# A minibinder against a deazaflavin-dependent oxidoreductase

The target was a nitroreductase family deazaflavin-dependent oxidoreductase from a Chloroflexota bacterium.

Target sequence: MTGKNIPRKIPGFAKALMRFQAFLLRRNWMGALGEELMVITVTGQKTGRTYSTPVGYLRDGNTIVALSTHGGSHWYHNALAAGQAKLEIKGQAVNARAEAITDEAERRRIFELYKRERAKNFARLFGVPVDAPAEALEQALALRVFVRFTPQGE

Starting 65-residue binder: MSEADKKEFKKLLKEWVAEYLKMDLTDEQRAKGQEIMAKLNQDGLTGDDLMALGEEFMYFIADHN

Co-folded model of the target and the binder:
């Protein structure tokens, strides 16, 4: 194994990101960007080492949803293997249970939430425009996996 | 965007890019951070220029994790 770089723990990065996003939120400029990031920290199941990385997210009630390309992301695999992850959202850290969203009706509902809440960034997330033909939208949905994070505590 | 807001926007975005550049990055990630930082150091940036740079970096980060 040589030449492969992956993100490492990023405490200063997370603080700077949260300060920048907080500034945008206070001025109502966050909508212009079309994306909001959290920082997820997961523990490798074999090594016990922590790994932190920025991840785009969407709120769904009191849970948090994120997507990954069909099973490729390290954060996705590690979060699901552990059944949990630490999330830093808007400067606050929470531990959350992690579950794959496999129910088709829920997957479609979440897809519709992305269409509304992330319209500007939808094409980057799904590989087709938000107004693509129905067949293309169905194919795009089929190629994505979602994880639901449910905050623990309270 | 007021002049005070442009100053704060630029300051915070530069701080974020600087922290990113301290990480163990791929060549592509490092090049992007350096590109954004270089653009942020130019004179005469408008509020629209700053917003576009923030958007560019935010999307890059979201796509490269």
């Amino acid at each position: 194994m040589t030449g492969k770089n992956i993100p490492r723990k990023i405490p200063g990065f997370a603080k700077a990101l949260m300060r920048f996003q907080a500034f945008l939120l206070r001025r109502n400029w966050m909508g212009a960007l079309g994306e909001e990031l959290m920082v997820i920290t997961v523990t490798g199941q074999k090594t016990g080492r922590t790994y932190s990385t920025p991840v785009g997210y969407l709120r769904d009630g009191n849970t948090i949803v994120a997507l990954s390309t069909h099973g490729g992301s390290h954060w996705y695999h590690n979060a699901l293997a552990a059944g949990q992850a630490k999330l830093e959202i808007k400067g606050q850290a929470v531990n959350a249970r992690a579950e794959a969203i496999t129910d088709e009706a829920e997957r479609r509902r979440i897809f519709e939430l992305y269409k509304r809440e992330r319209a500007k960034n939808f094409a980057r997330l799904f590989g087709v425009p938000v107004d693509a033909p129905a067949e293309a939208l169905e194919q795009a949905l089929a190629l994505r996996v979602f994880v639901r994070f449910t905050p623990q505590g309270e | 965007m007021s002049e005070a807001d442009k100053k704060e926007f630029k300051k915070l975005l530069k701080e974020w890019v600087a922290e990113y550049l301290k990480m163990d990055l791929t060549d592509e990630q490092r090049a992007k951070g350096q590109e954004i930082m270089a653009k942020l150091n130019q004179d005469g940036l408008t509020g629209d220029d700053l917003m576009a740079l923030g958007e560019e970096f935010m999307y890059f980060i979201a796509d490269h994790n």

The site ran from a target helix bearing F13, F20 and F23, past W29 and L33, to strand residues L37 and P54. The binder faced it with helices 1 and 3. All structures here were modeled, so every effect on binding is a prediction rather than a measurement.

## Along the target's aromatic helix

Step 1 made binder edits L13W+E19Q. L13 had touched target F20, and E19 target G12, F13 and A16. Carrying both, the binder was predicted to attach less firmly. Tryptophan found no new partner, glutamine lost A16, and binder M58 left target F20. Neither edit could be singled out, and the starting design stayed.

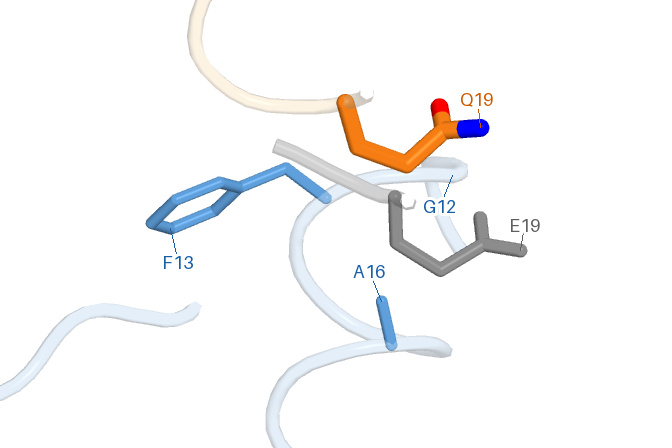
E19Q beside target G12, F13 and A16, with the old side chain gray, the new one orange and target residues blue. These views use one predicted model apiece and draw its polar contacts as dashes; the discussion ignores those that don't recur across predictions.

Step 2 made M23Q+G54K. M23 had rested on target F13, while G54 only grazed target F20 and L33. The computed call was that binding was sharply up. Q23 kept F13, and K54 lay against target F20, L24 and L33, hydrogen bonding to the W29 backbone. Lysine plausibly filled empty space with its hydrocarbon stem while its amine found a polar partner, though the edits were not separated. This became the working design.

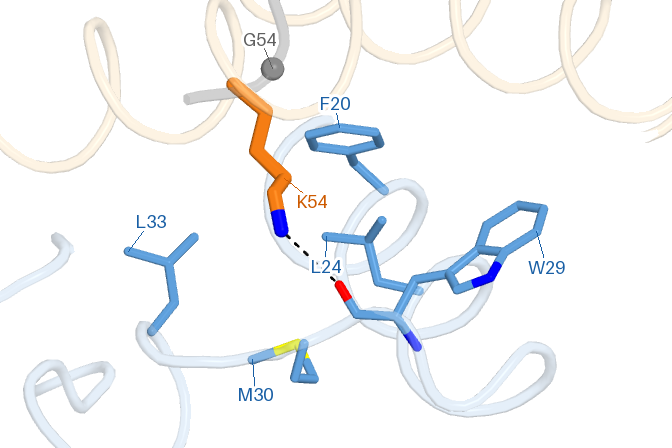
G54K among target F20, L24, W29 and L33.

Step 3 made D5N+L13I. D5 had formed a salt bridge with target R27 and touched W29; L13 met target F20. The mutant's predicted binding was preserved. N5 hydrogen bonded to R27 and isoleucine kept F20, suggesting that the charge was dispensable. Neither edit was retained.

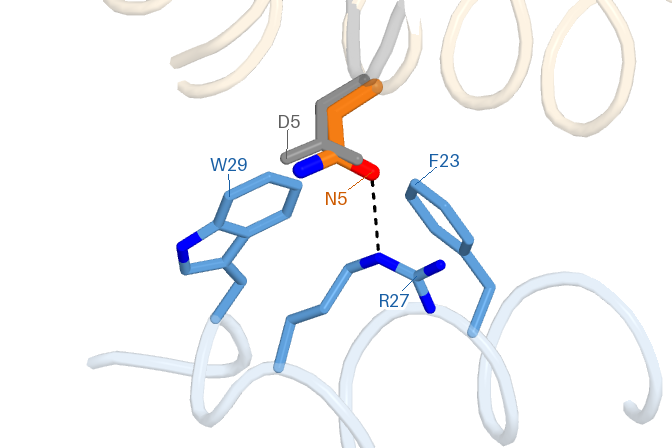
D5N near target R27 and W29.

Step 4 made E15M+Q23Y. E15 had skimmed target A16 and R19, and Q23 touched target F13. With these edits, the binder was expected to attach about as firmly. M15 remained peripheral. Y23 added target I10, but binder I61 lost target F13, perhaps an even trade. The pair was not kept.

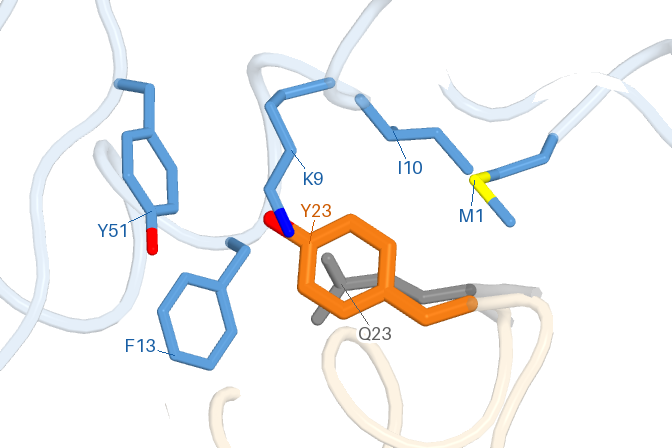
Q23Y near target I10 and F13.

## The binder's tail and the hydrophobic center

Step 5 made L13P+N65D. L13 had met target F20, while N65 hydrogen bonded with target T53, P54, H74 and W75. Modeled binding was sharply down. P13 still touched F20, but D65 lost T53 and P54. Proline disrupts helices, and aspartate lacks asparagine's side-chain hydrogen bond donor, so either could have been responsible. Both were dropped.

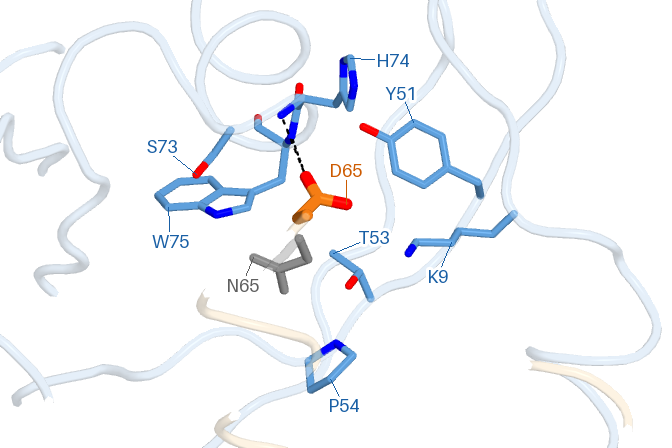
D65 replacing N65 near target T53, P54, H74 and W75.

Step 6 made M58K+N65L. M58 had lain against target F20 and L33, and N65 held the tail's hydrogen bonds. Predicted binding was diminished in this mutant, which was discarded. Neither new residue kept a steady contact, and the binder shifted position. A charge probably suited the oily patch poorly, and leucine's side chain could not hydrogen bond.

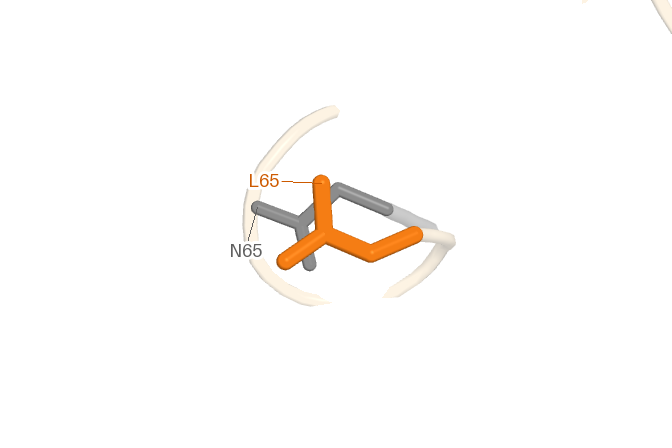
N65L, with the old binder overlaid on the new pose and no target residue near enough to draw.

Step 7 made L12Y+I61K. L12 had touched target F20 and F23, and I61 target F13 and P54. So edited, the binder was predicted to hold far less firmly. Y12 added target R19, while K61 lost P54 and binder D63 lost its packing against target R124. Charge in another hydrophobic spot was a plausible cause, as was tyrosine's bulk. Both were dropped.

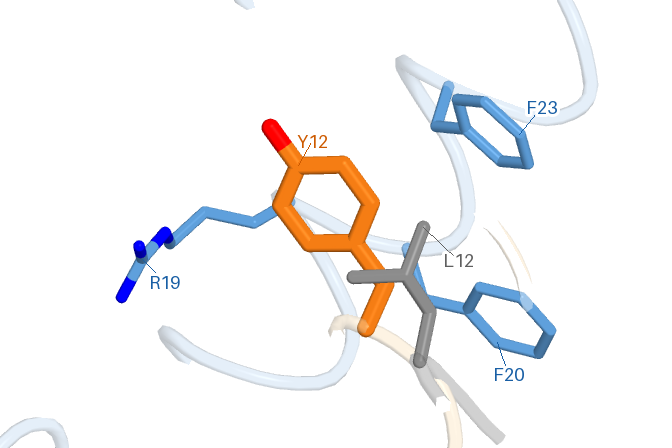
L12Y against target R19, F20 and F23.

Step 8 made Q23L+M51Q. Q23 had contacted target F13, and M51 target W29. The prediction was that binding was down, so the working design stood. Both residues kept their partners, leaving the decline unexplained by contacts.

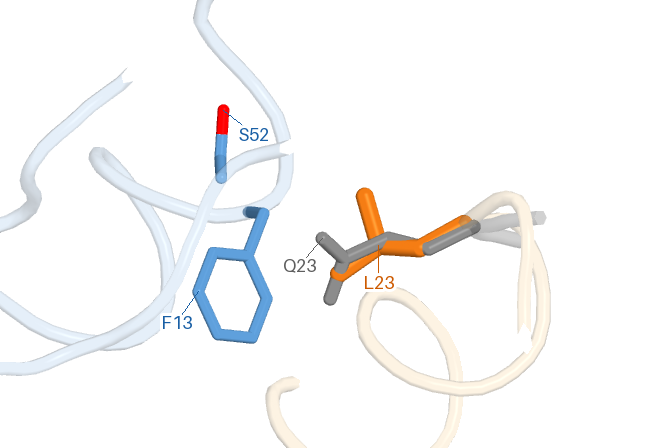
Q23L near target F13, with the old binder overlaid on the new pose.

## Around target F13, L33 and P54

Step 9 made L13Y+E19K. L13 had touched target F20, and E19 target G12 and F13. The mutant's computed binding was preserved. Both kept those partners, and K19 added a hydrogen bond to the target P11 backbone. Position 19 apparently tolerated either charge. Neither edit was adopted.

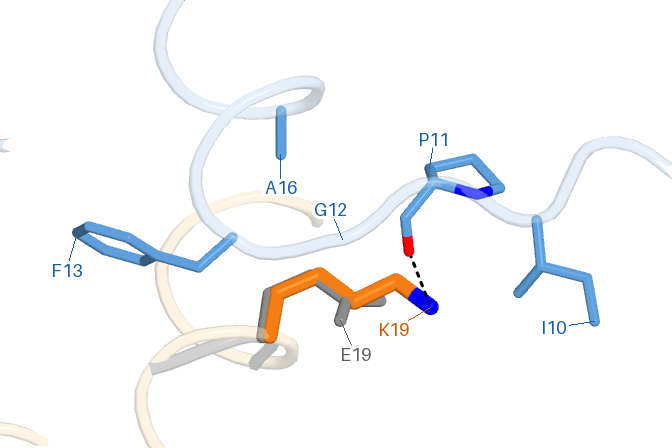
E19K beside target P11, G12 and F13.

Step 10 made W16F+Y59F. W16 had spanned target F13, A16, L17, F20 and P54. Y59 had touched target L33, L37 and R124 and hydrogen bonded to E36. Carrying both, the binder was predicted to attach more firmly. F16 gave up F20 and P54, while F59 traded its hydrogen bond for packing against target A32 and E36. Binder M58 reached target L17 and P54, and binder A62 reached target L37. The smaller rings may together have let helix 3 settle better. This became the working design.

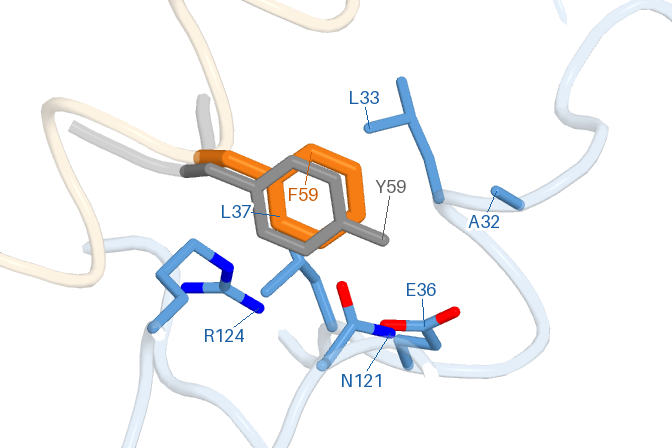
Y59F among target A32, L33, E36, L37 and R124.

Step 11 made Y20M+M51L. Y20 had leaned on target F13, and M51 on target W29. The modeled call had binding down. Those contacts survived, but binder Q23 lost target F13 and binder F59 lost target A32. Removing an aromatic ring or stiffening position 51 might have loosened the fit. Both edits were dropped.

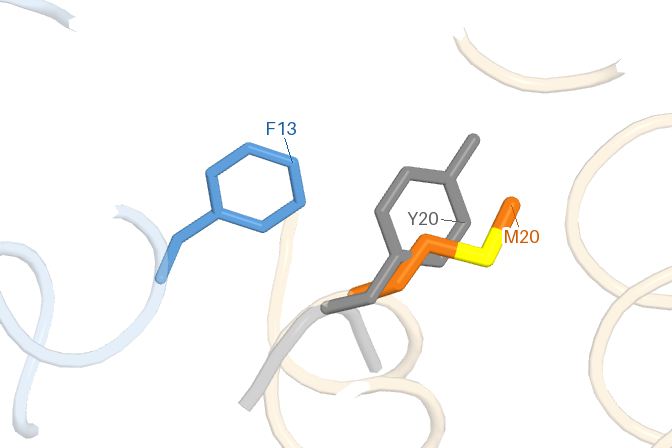
Y20M beside target F13.

Step 12 made F16Y+I61L. F16 had touched target F13, A16 and L17, and I61 target P54. This mutant's predicted binding was diminished, and it was set aside. All those partners remained, so contacts did not explain the result. A hydroxyl in nonpolar surroundings or leucine's different branching may have been costly.

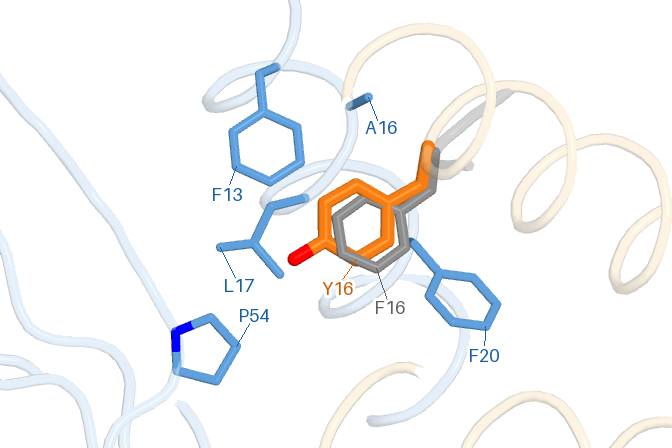
F16Y near target F13, A16 and L17.

Step 13 made E19I+A62I. E19 had lain along target P11, G12, F13 and A16, and A62 against target L37, P54 and V55. With both edits, the binder was expected to attach far less firmly. I19 kept only G12 and F13. I62 met only target L33, which binder E55 and F59 both lost. Isoleucine may have overfilled alanine's niche, although its effect was not isolated. Neither edit was kept.

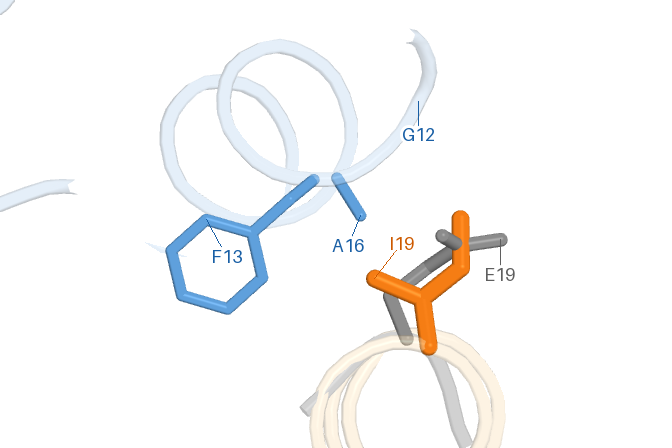
E19I near target G12, F13 and A16, with the old binder overlaid on the new pose.

Step 14 made E19R+F59H. E19 had touched target P11, G12, F13 and A16, and F59 target A32, L33, E36, L37 and R124. Computed binding was flat. R19 kept glutamate's partners, while H59 lost A32 but hydrogen bonded to E36, perhaps compensating for reduced packing. The working design stayed.

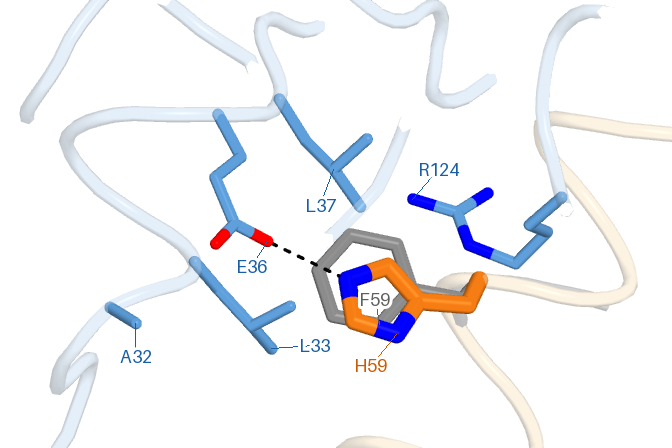
F59H among target L33, E36, L37 and R124.

## The faces opposite target F20, F23 and L33

Step 15 made L13F+M58F. L13 had met target F20, and M58 target L17, L33 and P54. Predicted binding was preserved in the mutant. Both rings kept those partners, and the one at 58 also reached target F20. There seemed to be room for larger hydrophobic groups but no clear benefit, and neither was adopted.

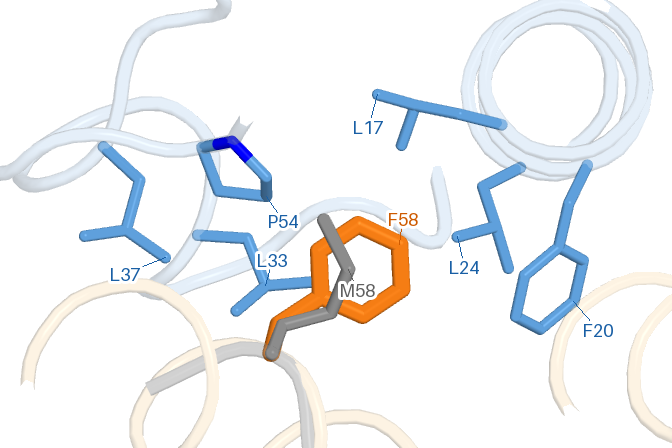
M58F among target L17, F20, L33 and P54.

Step 16 made L13K+E55D. L13 had touched target F20, and E55 target L33. Bearing these edits, the binder was predicted to attach far less firmly. K13 still met F20, but D55 had no stable contact. The binder moved, and its K54 and M58 lost target L33. Either a charge beside F20 or the shortened acid could have unsettled it. Both were dropped.

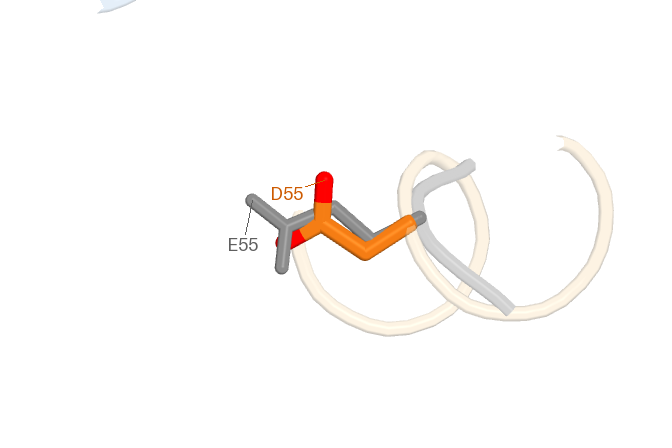
E55D, with the old binder overlaid on the new pose and no target residue near enough to draw.

Step 17 made E8D+E55D. E8 had rested on target F23, and E55 on target L33. The modeled call was that binding was flat, and the pair was not kept. D8 retained F23, while D55 only brushed L33. Since E55D was tolerated here, L13K was the likelier cause of the previous step's decline.

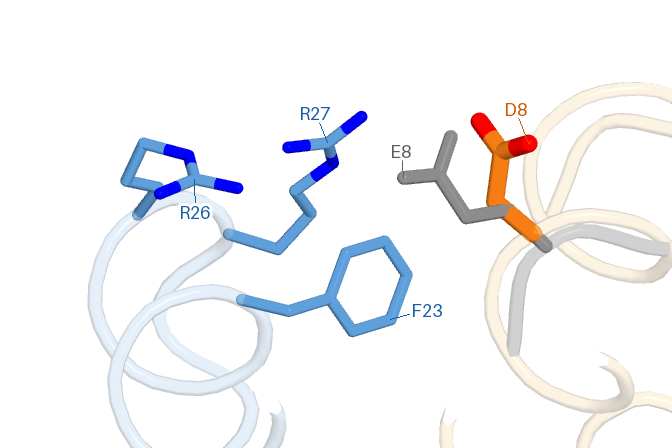
E8D near target F23 and R27.

## What this target wants

The best design came from step 10 and carried W16F+M23Q+G54K+Y59F. Its modeled interface was confident, and its predicted binding was far better than the start's.

Final sequence: MSEADKKEFKKLLKEFVAEYLKQDLTDEQRAKGQEIMAKLNQDGLTGDDLMALKEEFMFFIADHN

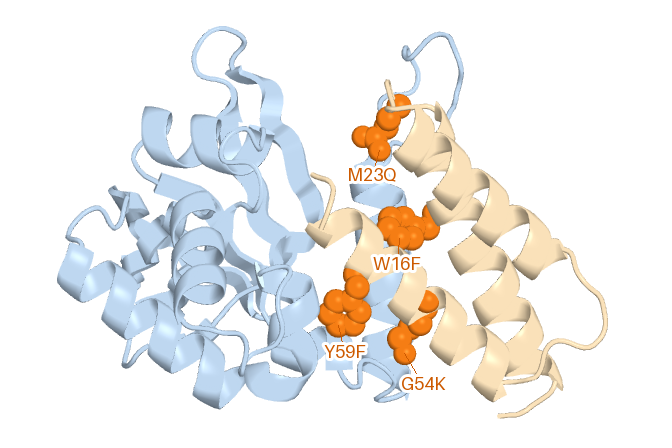
The final complex, with the target pale blue, the binder pale orange and side chains changed from the start as orange spheres.

The predictions favored a largely hydrophobic face, with binder F9, L13, F16 and Y20 covering the target's aromatic helix, and M58, F59, I61 and a small A62 covering target L33, L37 and P54. They favored a long lysine at binder 54, reaching the target W29 backbone, methionine at 51, and asparagine at 65 for the tail's hydrogen bonds.

Binder 13 accepted isoleucine, phenylalanine or tyrosine, 58 accepted phenylalanine, and 59 accepted histidine. Positions 5, 8, 15 and 55 tolerated the changes tried, and 19 took long side chains of either charge.

The predictions argued against lysine at binder 13, 58 or 61, proline in helix 1, bulk at 62, and replacing N65. Because edits came in pairs, these single-position preferences remain inferences.